# Editing an antibody Fv against rubredoxin

The target is rubredoxin from Gammaproteobacteria.

Target sequence: MNTVVKEETSATTTADLGPRMQCSVCQWIYDPAKGEPMQDVAPGTPWSEVPDNFLCPECSLGKDVFEELASEQNE

Starting Fv, with heavy and light chains each numbered sequentially: VH: EVKLVESGGGLVQPGGSLSLSCAASGFTFGDYHMTWVRQPPGKALEWLALILRASLGDTTEYSASVKGRFTISRDNSQSILYLQMNALRAEDSATYYCTRSLEGYMALAYWGQGTTLTVSS VL: DIQMTQSPASLSVSVGETVTITCRATKNVADALAWYQQKQGRSPQLLVYAADELADGVPSRFSGSGSGTQFSLRINSLQSEDFGNYYCQHVESLPFTFGGGTKLEIK

A model of the two together, with the target as the first chain:
């Protein structure tokens, strides 16, 4: 039984990666579409899949200080 | 050769004010977060205040015990960290340490020798 | 605020023994945990950061372990220069709370 990567069969569309997350102290934004490759967080990684020991690259605080940014809304 | 030297401690009466200084050398001062930590005689360490590196606008954060009374600031051109302390209380009596974060982490890699404040009537 | 509880509060041991000091957080701090050594009359010195990374110049007889809410500092083959006070601190979020300390005395 060969396994086709089940999730990747939808690779022709952009998956909903969930919200961007913002550091409440220094305002740096985690964008799931970009990831944080310097910490081995690949582009396309939702916040819930980011390792617990992730640090803000600007201020070095942990995930606890991050707050959900609202989805983009009409301006 | 990171070096941090605090000064300005002394004896003050309750309600008084005092400014501490920390002369820094051996690193590019504005590139690092800086922290004040205090230790009352015979007691545990207490985190007081953080100032983020200059590229993050020298943003400051305070412990609840000193917020509104103490002000952390820095002169990046002279490589001096400050702590302005107002409305001093007996419980502020402690040795005050200037500290610098480790690169990439908030752990406190470098500590000065400390300067001692006594608040007594 | 996240509280850090250290145990034991004090410990008296002989040179050559192995010592373990523990630190417990009231909330998950991932691996954002540091250990400091403070010898009598001296400033603290960083021993461990990120729960298990030794700071530069720290002897390999020191090791840190743990994640989440439970952490340990282990000192193998204790030396006479190791006595003093040990503090843990989390740096996951503000405020950065220290533990109450552990006094290590040499018999």

All structures and binding changes here are computed predictions, not laboratory measurements.

## The cysteine patch and the acidic edge

Trial 1. Does heavy L52R with light K27L favour binding or disfavour it?

Prediction: The pair strongly disfavours it, so the starting design remains the parent sequence, the best so far. Heavy Leu52 grazes target Val25, Cys26 and Cys59, while light Lys27 forms a salt bridge with target Asp64. The variant cannot be placed reliably. A bulky charge beside a nonpolar patch, the loss of the bridging lysine, or both could be responsible.

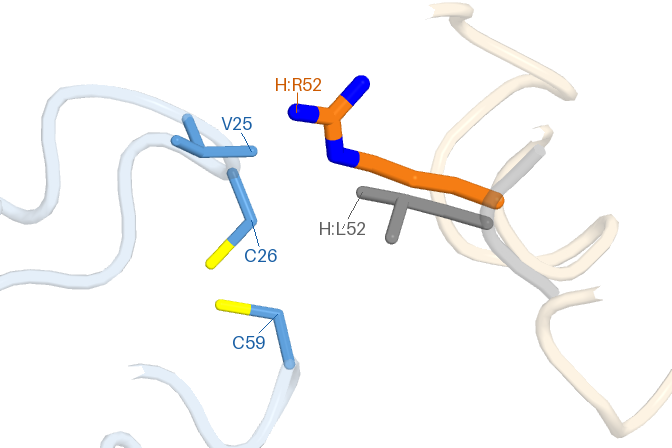
Heavy L52R is overlaid on the parent pose near target Val25, Cys26 and Cys59, with the old side chain gray, the new orange and target residues blue. Only one of the repeated predictions is pictured each time, with dashes for its possible hydrogen bonds; the text goes by what most predictions agree on, which may be fewer bonds.

Trial 2. How do light K27W and N28L rate as a modification to binding?

Prediction: Very harmful, most likely, and neither is kept. Hydrophobic side chains cannot reproduce the light Lys27 salt bridge to target Asp64 or the light Asn28 hydrogen bond to target Asp52. That may explain why no dependable binding arrangement emerges.

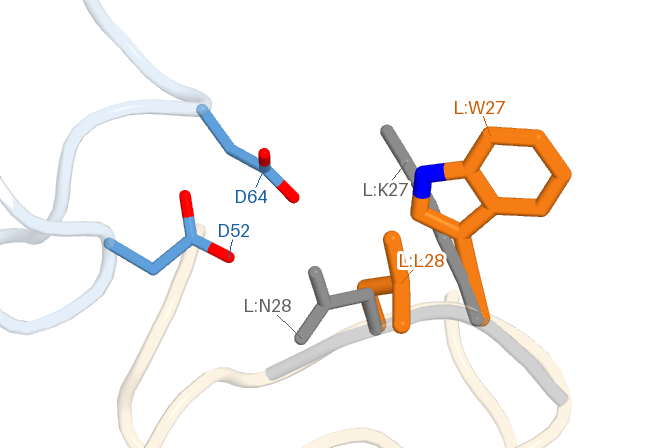
Light K27W and N28L are overlaid on the parent pose beside target Asp52 and Asp64.

Trial 3. What is the consequence of light S93T for target engagement?

Prediction: Probably much weaker engagement, so the parent sequence stands. Light Ser93 only brushes target Asp64 and Val65. Threonine keeps the hydroxyl and adds a methyl group, yet the complex becomes uncertain. These faint contacts do not explain so large a change.

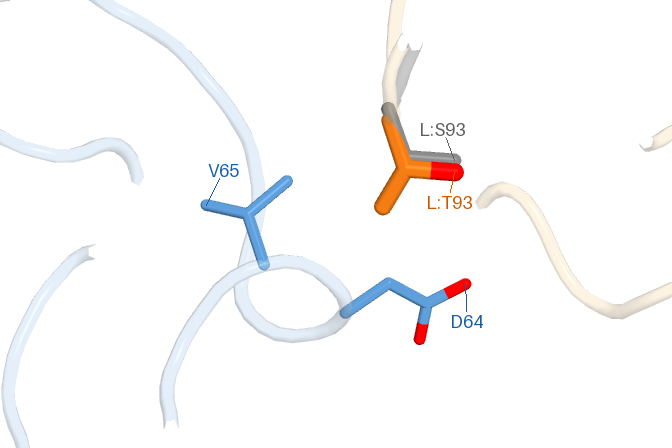
Light S93T is overlaid on the parent pose near target Asp64 and Val65.

Trial 4. What is the expected affinity change for light A30Q?

Prediction: A large decrease, and the edit is dropped. Light Ala30 rests against target Asp52 and Asn53. The longer glutamine may be hard to accommodate in this parent sequence, though its placement is too uncertain to tell.

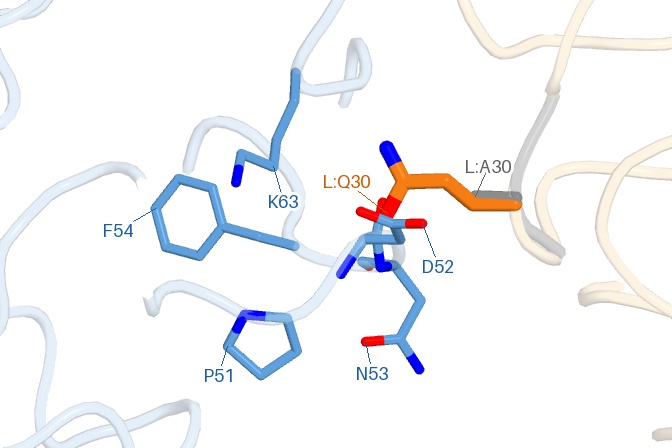
Light A30Q is overlaid on the parent pose among target Pro51, Asp52, Asn53, Phe54 and Lys63.

## The heavy loops and the light-chain rim

Trial 5. In which direction, if any, does binding move with heavy G104K and light A30S?

Prediction: Downward, and both are discarded. Heavy Lys104 keeps the backbone hydrogen bond that glycine makes to target Ser60. Light Ser30 gains hydrogen bonds to the backbone of target Asp52 and Asn53 but loses alanine's packing against Asn53. New hydrogen bonds need not pay off, since polar groups must first shed water.

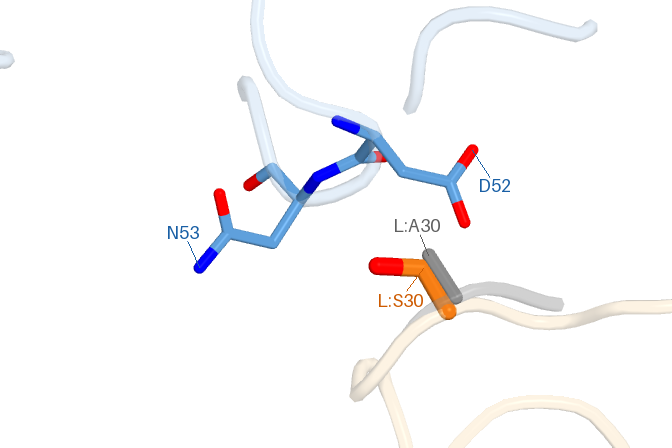
Light A30S is shown beside target Asp52 and Asn53.

Trial 6. Does heavy H33F favour binding or disfavour it?

Prediction: It strongly disfavours it, leaving the parent sequence unchanged. Heavy His33 lightly touches target Glu58 and Cys59. Phenylalanine removes the ring's ability to hydrogen bond, and the variant finds no convincing fit. The sparse contacts leave the cause open.

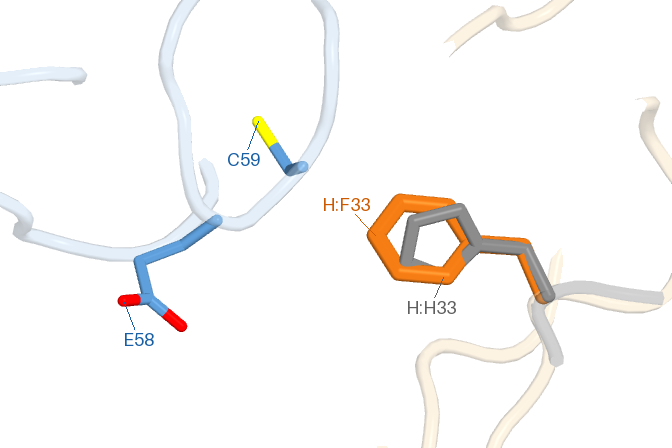
Heavy H33F is overlaid on the parent pose near target Glu58 and Cys59.

Trial 7. How do light A30T and E92Y rate for binding?

Prediction: Very harmful, most likely, so neither carries forward. Light Glu92 lies against target Gly62 and Asp64 and hydrogen bonds to the backbone from Gly62 to Asp64. Tyrosine removes its negative charge near Asp64, while threonine adds a branch beside target Asp52 and Asn53. No trustworthy complex results, and the two effects cannot be separated.

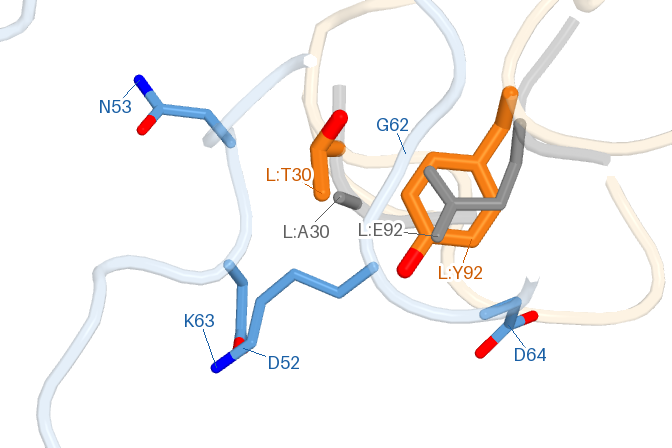
Light A30T and E92Y are shown with target Asp52, Asn53, Gly62, Lys63 and Asp64.

Trial 8. What does heavy L108F do to target engagement?

Prediction: Probably stronger engagement, and this becomes the parent sequence. Neither leucine nor phenylalanine here touches the target steadily. Elsewhere, heavy Leu52 gains packing against target Cys26 and light Leu94 against target Leu61, while heavy Met106 loses its packing against target Ser60. The larger ring may act indirectly, by adjusting how the binding loops sit.

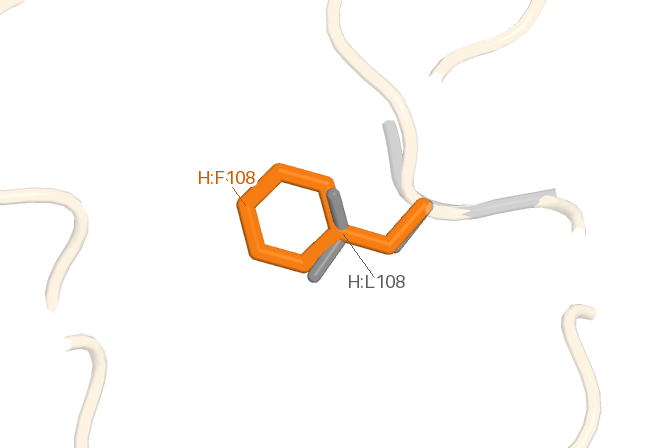
Heavy L108F is shown with no target residue close enough to draw.

Trial 9. What affinity change is expected from heavy Y105I with light A30G?

Prediction: A large decrease, and both are rejected. Heavy Tyr105 leans on target Leu55, whereas isoleucine merely skims target Ser60. Light Gly30, lacking alanine's methyl, hardly reaches target Asp52 and Asn53, and light Leu94 loses its packing against target Leu61. Reduced surface contact is a plausible cause.

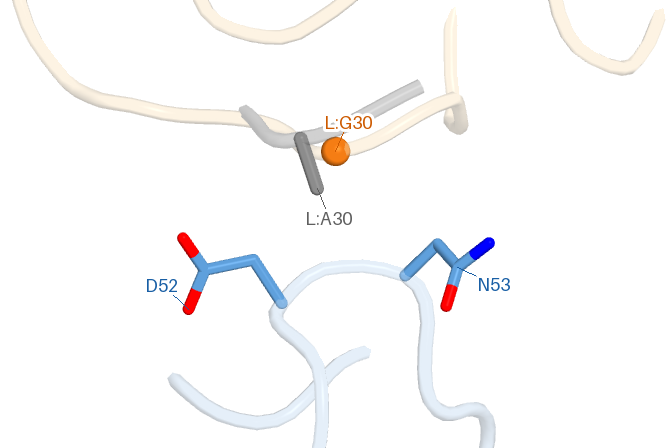
Light A30G is shown near target Asp52 and Asn53.

## Along the target's Glu58 to Val65 stretch

Trial 10. Which way, if any, does binding move with light S93T now that heavy Phe108 is present?

Prediction: Downward, so serine stays. Light Thr93 presses against target Asp64, where serine only grazes Asp64 and Val65. The added contact does not by itself explain the decline.

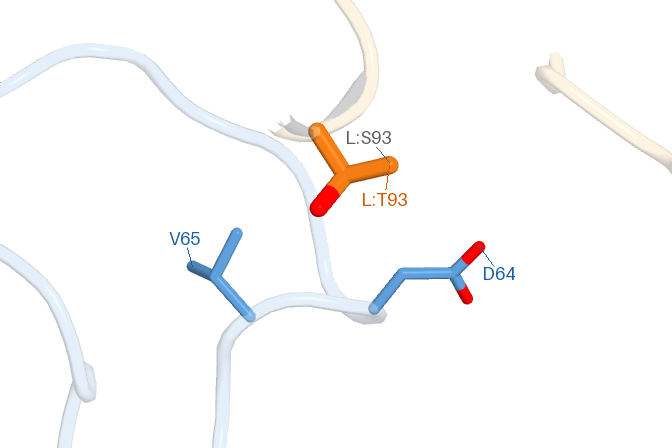
Light S93T is shown beside target Asp64 and Val65.

Trial 11. Does heavy R53Q with light A30L favour binding or disfavour it?

Prediction: The pair strongly disfavours it and is set aside. Heavy Arg53 holds target Glu58 through a salt bridge, packing and a hydrogen bond to its backbone. Neutral glutamine cannot keep the bridge, and leucine brings hydrophobic bulk to polar target Asp52 and Asn53. Either could explain why the variant has no reliable placement.

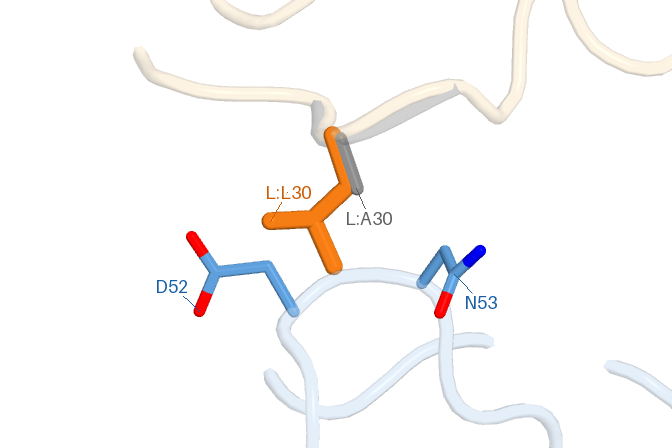
Light A30L is overlaid on the parent pose beside target Asp52 and Asn53.

Trial 12. How do heavy H33F and light E92W rate for binding?

Prediction: Beneficial, most likely, and both join the parent sequence. Heavy His33, which by now hydrogen bonds to the backbone of target Glu58, gives way to a phenylalanine nestled against target Cys59. Light Trp92 keeps the backbone bond to target Gly62, spreads over Gly62, Lys63 and Asp64, and hydrogen bonds to Asp64 without glutamate's charge repulsion.

The neighbours shift too. Heavy Leu52 gains packing with target Val25 and heavy Tyr105 with target Ser60, and heavy Met106 takes over heavy Gly104's backbone bond to Ser60. Heavy Arg53 loses its packing with target Glu58, and light Asn28 its bond to target Asp52. Since H33F alone fares badly in trial 6, it is tempting to credit tryptophan, but the parent sequence differs and E92W is never tested alone.

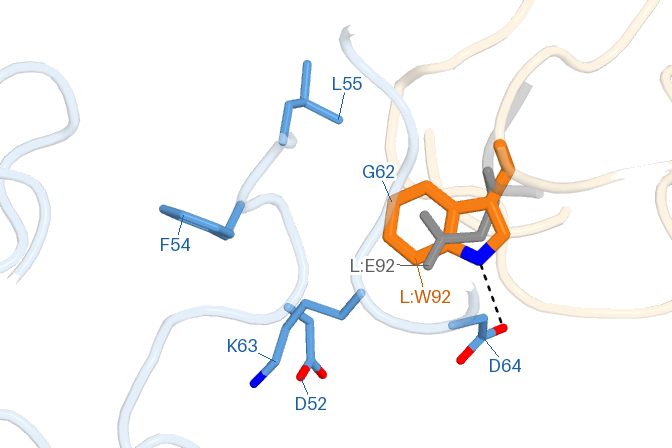
Light E92W is shown among target Asp52, Phe54, Leu55, Gly62, Lys63 and Asp64.

Trial 13. What follows for target engagement from heavy F33W and L52E?

Prediction: Probably much weaker engagement, and neither is retained. Heavy Trp33 contacts target Glu58 as well as Cys59, while heavy Glu52 keeps leucine's contact with target Cys26 but loses Val25. As with arginine in trial 1, a charge at heavy position 52 may suit this patch poorly, although both trials include a second edit.

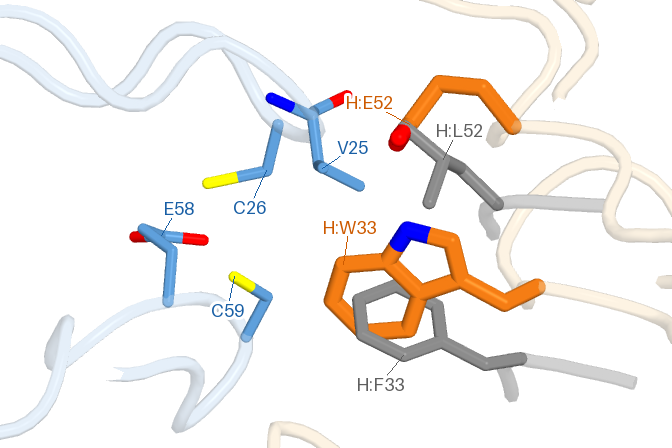
Heavy F33W and L52E are shown with target Val25, Cys26, Glu58 and Cys59.

Trial 14. What is the expected affinity change for light A32S with S93T?

Prediction: An increase, giving a new parent sequence. Light Ser32 just reaches target Leu55, where alanine has no steady contact. Light Thr93 brushes target Val65 much as serine does. These contacts explain little. S93T alone is unfavourable twice, so the gain may reflect A32S, the combination or the altered surroundings, including light Trp92.

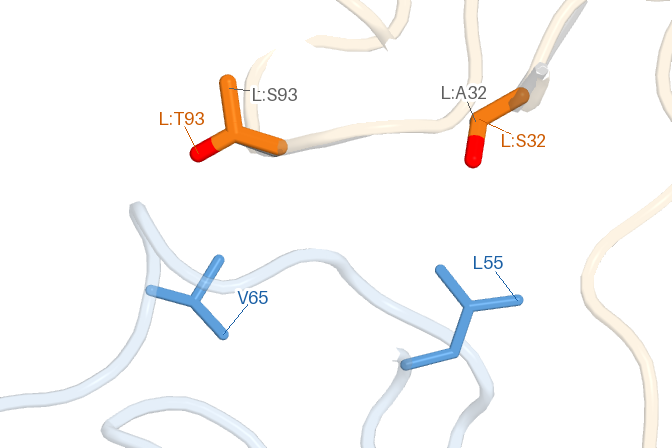
Light A32S and S93T are shown near target Leu55 and Val65.

Trial 15. In which direction, if any, does binding move with heavy R53K and light A30Q?

Prediction: No directional change, so the parent sequence stays. Heavy Lys53 loses arginine's salt bridge and hydrogen bond to target Glu58. Light Gln30 lies against target Asp52 and Asn53, where alanine now contacts only Asn53. A loss and a gain may cancel, or both may matter little. Unlike in trial 4, glutamine is tolerated here.

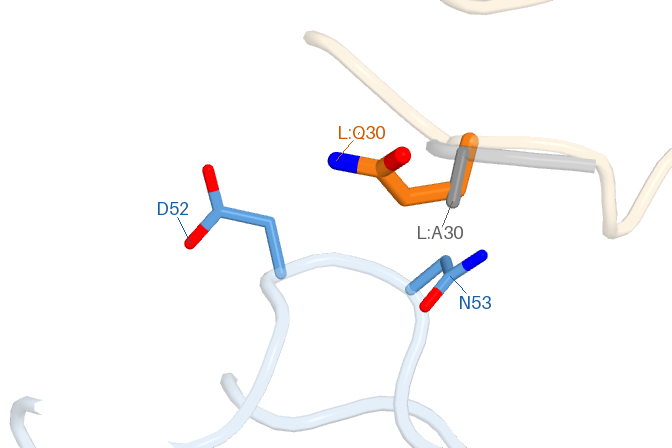
Light A30Q is shown beside target Asp52 and Asn53.

## The whole interface

The best design comes from trial 14 and carries heavy H33F and L108F with light A32S, E92W and S93T. Its interface is confidently modelled, and its predicted binding is far better than the starting design's.

Final sequence: VH: EVKLVESGGGLVQPGGSLSLSCAASGFTFGDYFMTWVRQPPGKALEWLALILRASLGDTTEYSASVKGRFTISRDNSQSILYLQMNALRAEDSATYYCTRSLEGYMAFAYWGQGTTLTVSS VL: DIQMTQSPASLSVSVGETVTITCRATKNVADSLAWYQQKQGRSPQLLVYAADELADGVPSRFSGSGSGTQFSLRINSLQSEDFGNYYCQHVWTLPFTFGGGTKLEIK

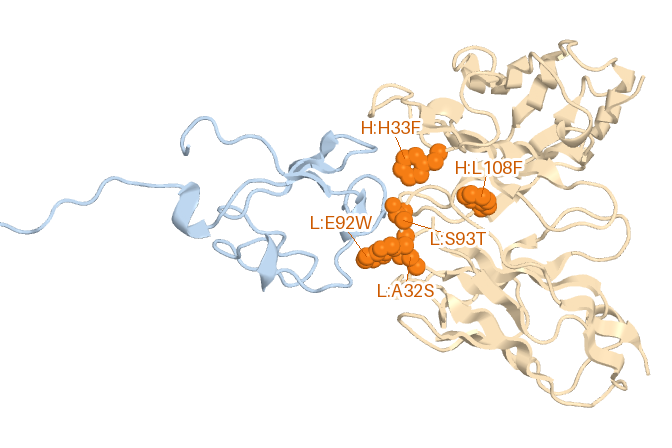
The final complex shows the target in pale blue and the binder in pale orange, with side chains that differ from the start as orange spheres.

The predictions favour hydrophobic cover for the target's cysteine patch: heavy Phe33 on Cys59, heavy Leu52 on Val25 and Cys26, and light Leu94 on Val25. Heavy Met106 and light Phe96 cover target Leu61, while heavy Tyr105 and the Met106 backbone engage target Ser60.

Near the target's acids, they favour heavy Arg53 and Leu56 at Glu58, and neutral, aromatic light Trp92 across target Leu55 and Gly62 to Asp64. Alanine is the safest choice at light position 30, and heavy Phe108 appears to help without steady target contact.

They argue against combinations that put a charge at heavy position 52, neutralise heavy Arg53, replace light Lys27 with a hydrophobic residue or remove the heavy Tyr105 ring. Context also matters: heavy Phe33 is favoured only alongside light Trp92, and light Thr93 only alongside light Ser32, so these pairs are best carried together.